# Designing a minibinder against a PadR family regulator

The target is a PadR family transcriptional regulator from a Gemmatimonadota bacterium, or possibly one domain of it. Its binding site spans helices, strands and loops, with an acidic patch, an exposed tyrosine and several arginines.

Target sequence: MGREGYLGEFEQMLLLAAMRLEDEAYGAALMQELETRVGRAVSRGSVYVTLDRLEDKGWIASEISSSRPGRGERSRRIIRVTREGVAALKKSRGALLNLWDGLEDALDAR

Starting design, a helical minibinder of 72 residues: MTREEIQAEFDVRANRLLDFFEEIGGGGEDLAEHQRMRAAFDQALADNASEAELKQMLDDFVAFTRRVYRAN

Computed backbone of the complex, before any changes:
Amino acid sequence: MGREGYLGEFEQMLLLAAMRLEDEAYGAALMQELETRVGRAVSRGSVYVTLDRLEDKGWIASEISSSRPGRGERSRRIIRVTREGVAALKKSRGALLNLWDGLEDALDAR
Amino acid sequence: MTREEIQAEFDVRANRLLDFFEEIGGGGEDLAEHQRMRAAFDQALADNASEAELKQMLDDFVAFTRRVYRAN
């Protein structure tokens, strides 16, 4: 873990999954998105622990979704990435891009 | 954190834990503990507890929820 609170790999994946799911970003959907798109099995507990940590940092917020299809549904909470969360994503991606800079030839060498 | 921010944060965490319990098919003794901690927090709000006391209750609740998540 970095001293400055850089996003870990799982935190980044979870934020990105939440951004992709928009109004459907709730626990089970986040798990499914990660498993389907990345091929990574995740535990439900890991998702919820990470959501709490991201909430501590102010990088996500929860909202009640009014767009849930069906009925009788309890107010399902969706996850939204905050402006601060997007900034954290950009910071972590930027740091990695700076480290990658100039290595494209090495990666393309075959 | 202000009182309003602490209350909002507690609500978010408490409801997230309820969503978790629904997804795993029930919470057993952890659900009962959630209920007790929620009631205590609500009572502290009604009693005009200090921001420091409310913050401590929030921190204790968050720690509890994380123990539940890690056990599952």
């Amino acid at each position: 873990m970095g001293r400055e609170g850089y996003l870990g790999e799982f935190e980044q994946m979870l934020l990105l999954a939440a951004m992709r799911l928009e109004d459907e970003a709730y626990g089970a959907a986040l798990m499914q998105e990660l498993e389907t798109r990345v091929g990574r099995a995740v535990s439900r507990g890991s998702v919820y622990v990470t959501l709490d940590r991201l909430e501590d940092k102010g990088w996500i917020a929860s909202e009640i979704s009014s767009s849930r299809p069906g009925r009788g549904e309890r107010s399902r909470r969706i996850i939204r990435v905050t402006r601060e969360g997007v900034a954290a994503l950009k910071k972590s991606r930027g740091a990695l891009l700076n480290l990658w800079d100039g290595l494209e030839d090495a990666l393309d060498a075959r | 954190m202000t009182r309003e921010e602490i209350q909002a944060e507690f609500d978010v965490r408490a409801n997230r834990l309820l969503d978790f319990f629904e997804e795993i098919g029930g919470g057993g003794e952890d659900l009962a503990e959630h209920q007790r901690m929620r009631a205590a927090f609500d009572q502290a709000l009604a009693d005009n507890a200090s921001e420091a006391e409310l913050k401590q209750m929030l921190d204790d609740f968050v720690a509890f929820t994380r123990r539940v998540y890690r056990a599952n």

All structures and binding changes here are computed predictions, and none has been confirmed by measurement. Each variant is compared with the parent sequence, meaning the best design up to that point.

## 1. N15D

How does N15D affect this binder? It probably outperforms the parent sequence. In the binder's first helix, N15 packs against target R77. Aspartate keeps that packing and adds a salt bridge to R77 and a backbone hydrogen bond with target R74, while binder V12 and L18 settle against R77 and R74, respectively. A negative charge appears to suit this basic patch, and the edit is carried forward.

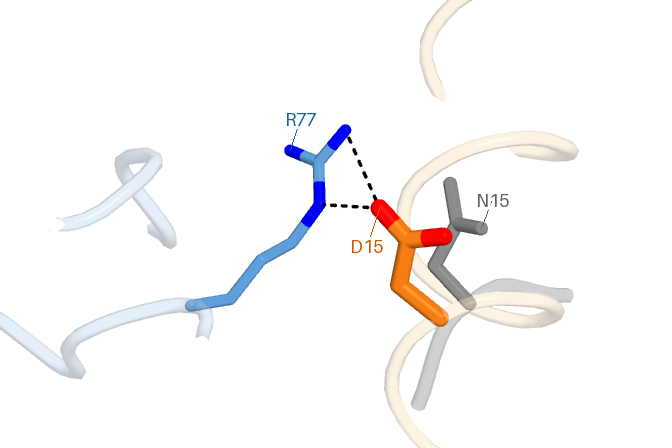
N15D beside target R77, with the old side chain gray, the new one orange and target residues blue. The close-ups each come from a single predicted structure, whose polar contacts are dashed; the text follows the consensus of the predictions, so the two can differ.

## 2. Y69R

Would Y69R change how the binder holds the target? Yes, it is predicted to bind far more weakly. Y69, in the third helix, lies against target G45, Y48 and V49. With arginine, no reliable bound structure emerges, plausibly because a flexible, charged chain replaces a flat ring on a largely nonpolar surface.

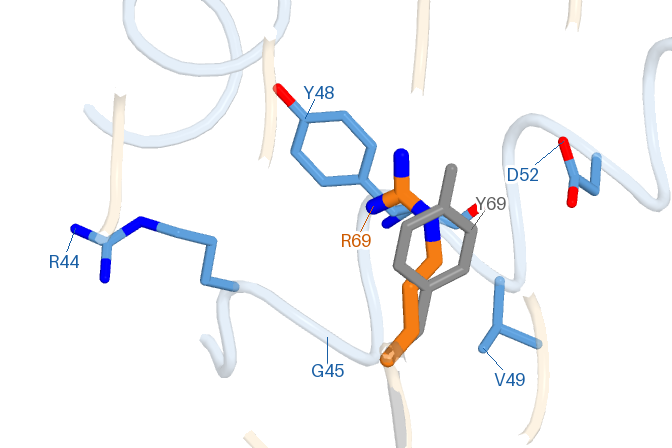
Y69R laid onto the earlier pose, with target R44, G45, Y48, V49 and D52.

## 3. E22L and I24T

Does the variant with E22L and I24T gain or lose affinity? It loses predicted affinity. Binder E22 forms salt bridges with target R74 and R76, whereas leucine only grazes R74, and binder D19 also loses its bridge to R76. T24 packs against target R44, which I24 hardly reaches. Lost charge pairing may outweigh that packing, but neither edit is tested alone.

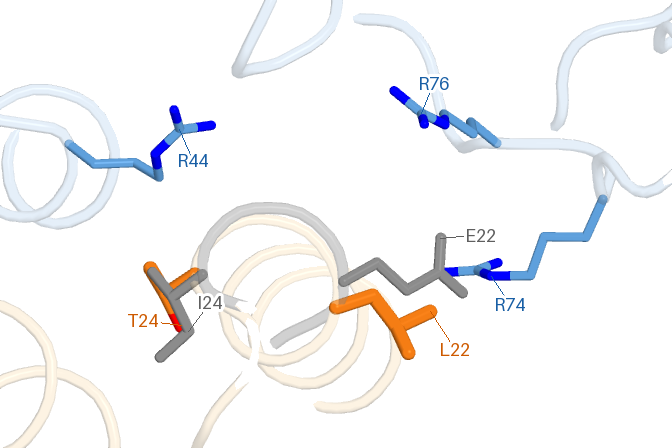
E22L and I24T with target R44, R74 and R76.

## 4. Y69M

Is the interaction likely to be reinforced by Y69M? No, it is likely to be severely undermined. The tyrosine's packing on target G45, Y48 and V49 gives way to an uncertain binding arrangement. Methionine is hydrophobic, so nonpolar character alone seems insufficient here.

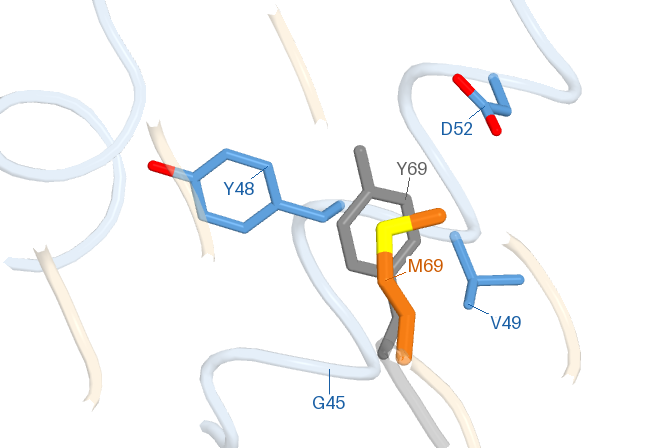
Y69M with target G45, Y48, V49 and D52.

## 5. R16L and L18K

Would you keep the variant with R16L and L18K? Drop it; predicted binding suffers greatly. Binder R16 packs on target Y48 and L51, forms salt bridges with D52 and E55, and hydrogen-bonds to S62. Binder L18 rests on target R74. The variant cannot be placed dependably. Leucine gives up the polar links, and lysine brings positive charge near R74, but their effects cannot be separated.

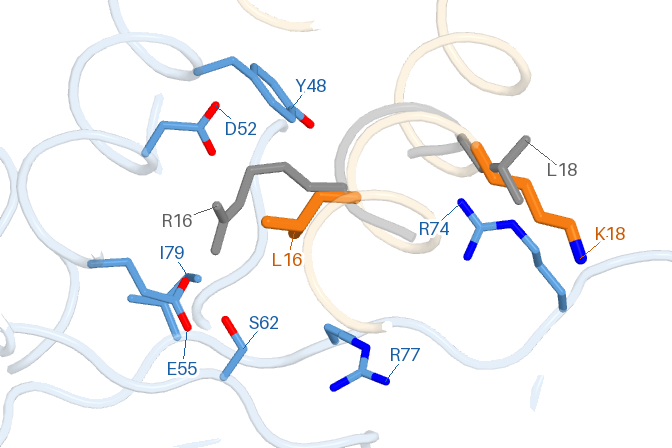
R16L and L18K laid onto the earlier pose, with target Y48, D52, E55, S62, R74 and R77.

## 6. E9N and R13I

How do E9N and R13I affect the binder? It probably falls far short of the parent sequence. Binder E9 sits near the like charge of target D56, while binder R13 forms salt bridges with D52 and D56. No convincing complex is found. Losing those bridges may cost more than neutralizing E9 could return.

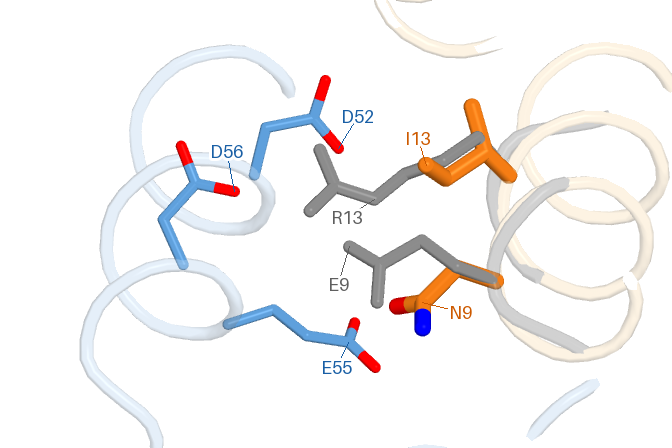
E9N and R13I laid onto the earlier pose, with target D52, E55 and D56.

## 7. F20Y and Y69H

Would F20Y with Y69H make any difference to binding? Yes, it is expected to be much weaker. Binder F20 packs on target R44 and Y48, and Y69 covers the neighboring G45 and V49 as well as Y48. Both replacements are aromatic, yet the pose becomes unreliable. The added hydroxyl, the smaller polar ring, or both could be responsible.

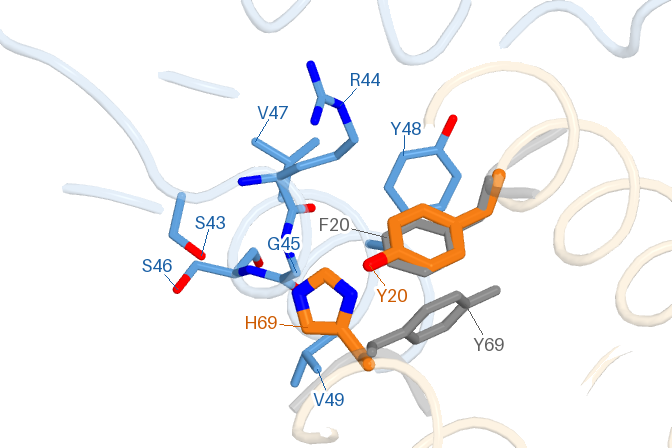
F20Y and Y69H laid onto the earlier pose, with target residues S43 through V49.

## 8. L18D

Does L18D gain or lose affinity? Neither, according to the prediction. Leucine packs on target R74 and makes a backbone hydrogen bond with it. Aspartate only brushes R74, and the bridge from binder D19 to target R76 disappears. These losses do not explain the unchanged outcome, though position 18 may simply contribute little. The parent sequence stays.

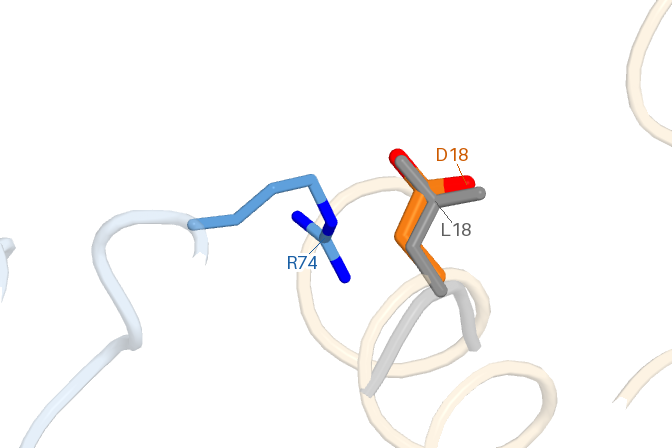
L18D with target R74.

## 9. V12I and R13Q

Are V12I and R13Q likely to reinforce the interaction? No, they are likely to weaken it greatly. Binder V12 packs on target S62 and R77, and R13 pairs with target D52 and D56. The variant has no trustworthy bound arrangement. This second setback without R13 suggests that its charge matters, although the bulkier isoleucine could also interfere.

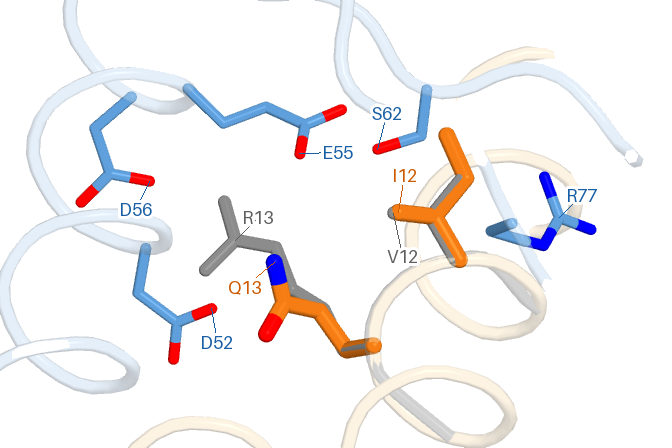
V12I and R13Q laid onto the earlier pose, with target D52, E55, D56, S62 and R77.

## 10. F20H

Would you keep F20H or drop it? Drop it; computed binding falls sharply. Phenylalanine lies against target R44 and Y48, while histidine leaves the binder's placement unresolved. This edit stands alone, and it suggests that a smaller, more polar ring is a poor substitute.

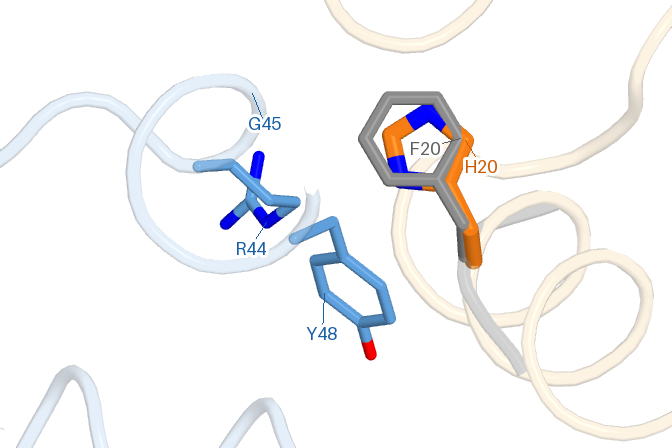
F20H laid onto the earlier pose, with target R44, G45 and Y48.

## 11. D15L

How does the binder fare with D15L? It probably underperforms the parent sequence. Leucine packs on target I64 and R77 but lacks the aspartate's salt bridge to R77 and backbone hydrogen bond with R74. Binder R13, L18 and D19 also lose contacts. As with N15D, charge pairing appears to be what this position rewards.

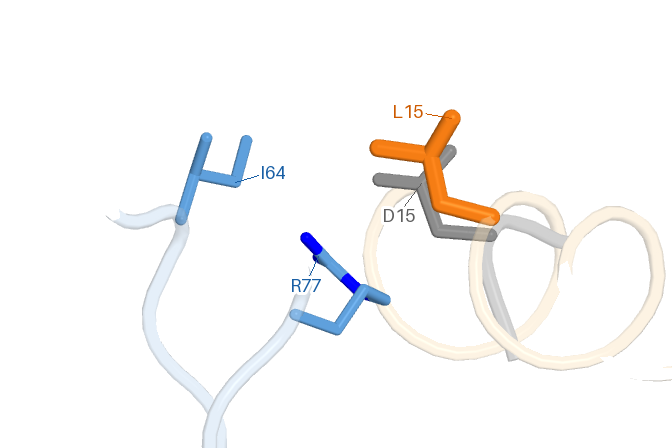
D15L with target I64 and R77.

## 12. R16P

Would R16P alter binding? Yes, it is predicted to become far weaker. The arginine's contacts with target Y48, L51, D52, E55 and S62 give way to no dependable pose. Proline lacks a backbone NH and tends to kink helices, so the damage may come from distorting the first helix rather than from removing arginine.

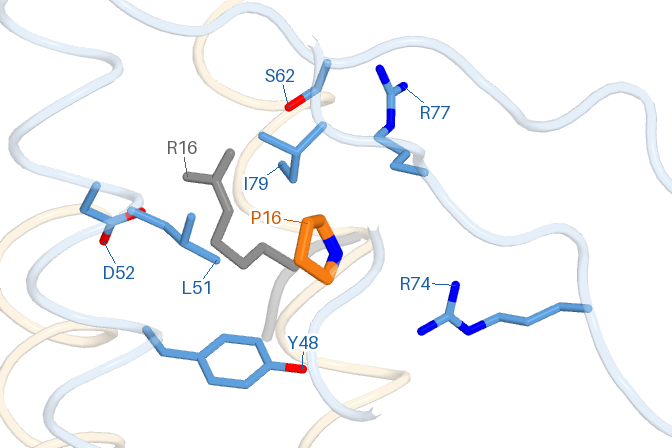
R16P laid onto the earlier pose, with target Y48, L51, D52, S62, R74 and R77.

## 13. E9R

Does E9R gain or lose affinity? It gains predicted affinity. Glutamate places a negative charge near target D56, whereas arginine lightly touches E55 and D56. Relief of repulsion is the likely benefit, since R9 forms no salt bridge in this model. The gain comes despite lost bridges from binder D19 to target R76 and from binder R66 to target D52. E9R joins N15D in the parent sequence.

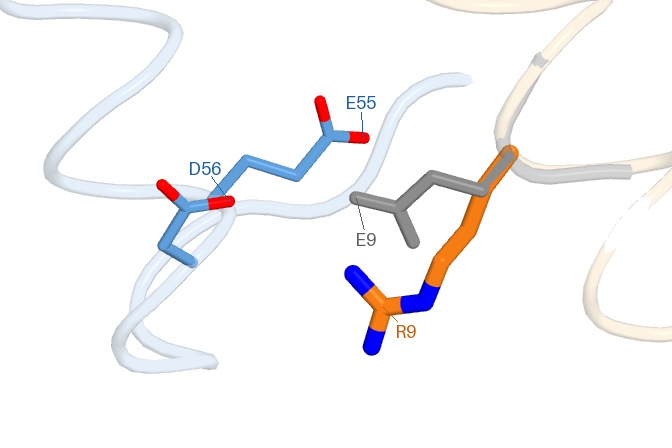
E9R with target E55 and D56.

## 14. L18F

Is L18F likely to reinforce the interaction? No, binding is likely left as is. Phenylalanine packs on target R74 just as leucine does, and the extra bulk brings no evident benefit. The parent sequence keeps L18.

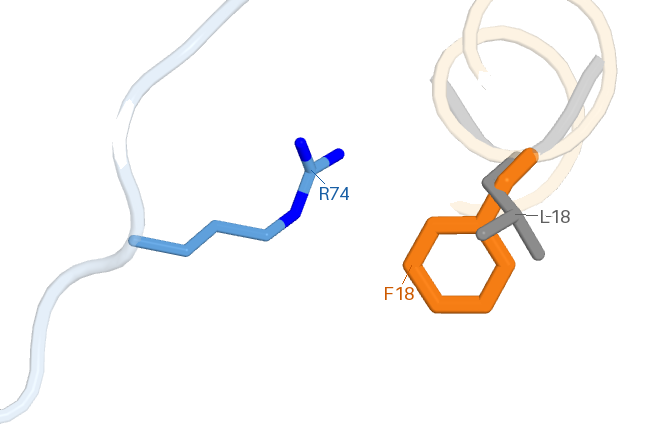
L18F with target R74.

## 15. Y69M

Would you keep Y69M now that the parent sequence carries E9R? Drop it; modelled binding suffers badly. This time methionine is seen packing on target Y48 and V49, but it misses G45, which tyrosine covers. The broad ring may fill the space over glycine better than a narrow chain can.

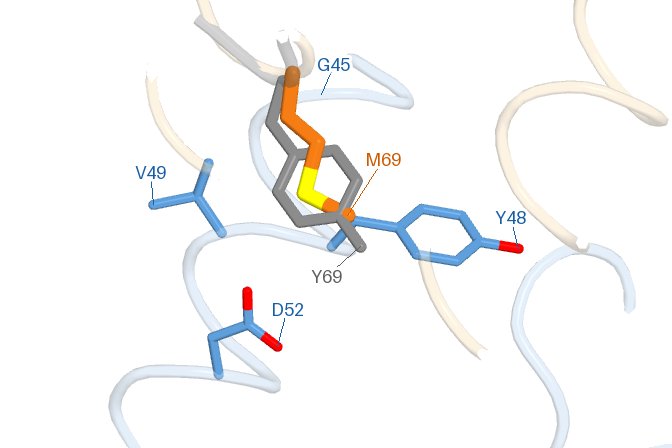
Y69M with target G45, Y48, V49 and D52.

## 16. R16L and V62Q

How do R16L and V62Q affect the binder? It probably outperforms the parent sequence. L16 gives up the arginine's links to target L51, D52, E55 and S62, and packs on Y48 and R77. In the third helix, binder V62 has no stable target contact, while Q62 hydrogen-bonds to target D56. Binder R9 gains a salt bridge to target E55, and binder D19 gains packing on R76 and a hydrogen bond to the R77 backbone, although binder V12 and R13 lose some packing.

Both edits are carried forward, and neither can take sole credit. The contrast with variant 5 shows that R16 is replaceable in some settings, but both the accompanying edit and the parent sequence differ.

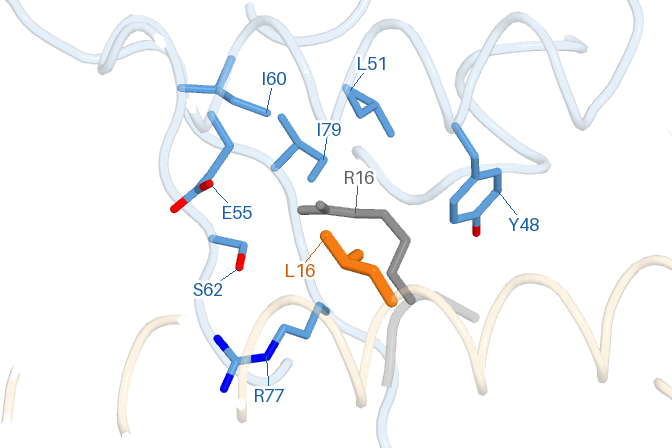
R16L with target Y48, L51, E55, I60, S62, R77 and I79.

## What this target wants

The best design combines E9R, N15D, R16L and V62Q. It is predicted to bind far better than the starting design, with a confidently modelled interface.

Final sequence: MTREEIQARFDVRADLLLDFFEEIGGGGEDLAEHQRMRAAFDQALADNASEAELKQMLDDFQAFTRRVYRAN

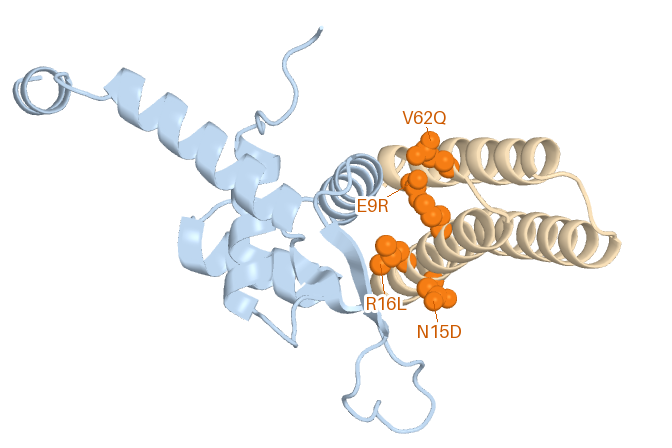
The final complex, with the target pale blue, the binder pale orange and side chains that differ from the start as orange spheres.

The predictions favor matching charges on either side of an aromatic center. The target's acidic D52, E55 and D56 suit binder arginines at 9, 13 and 66, with Q62 adding a hydrogen bond. Its basic R74 and R77 suit acidic binder residues at 15, 19 and 22, while binder E23 pairs with target R44. Binder positions 19, 23 and 66 are never edited, so their roles rest on modelled contacts alone.

Around target Y48, the predictions favor binder F20 and Y69, and every variant that replaces either fares far worse. Position 16 accepts arginine or, alongside R9 and Q62, leucine. Position 18 tolerates leucine, phenylalanine or aspartate. The predictions argue against proline in the first helix and negative charge beside target D56, against neutralizing binder D15 and, less certainly, against removing the charge of R13 or E22.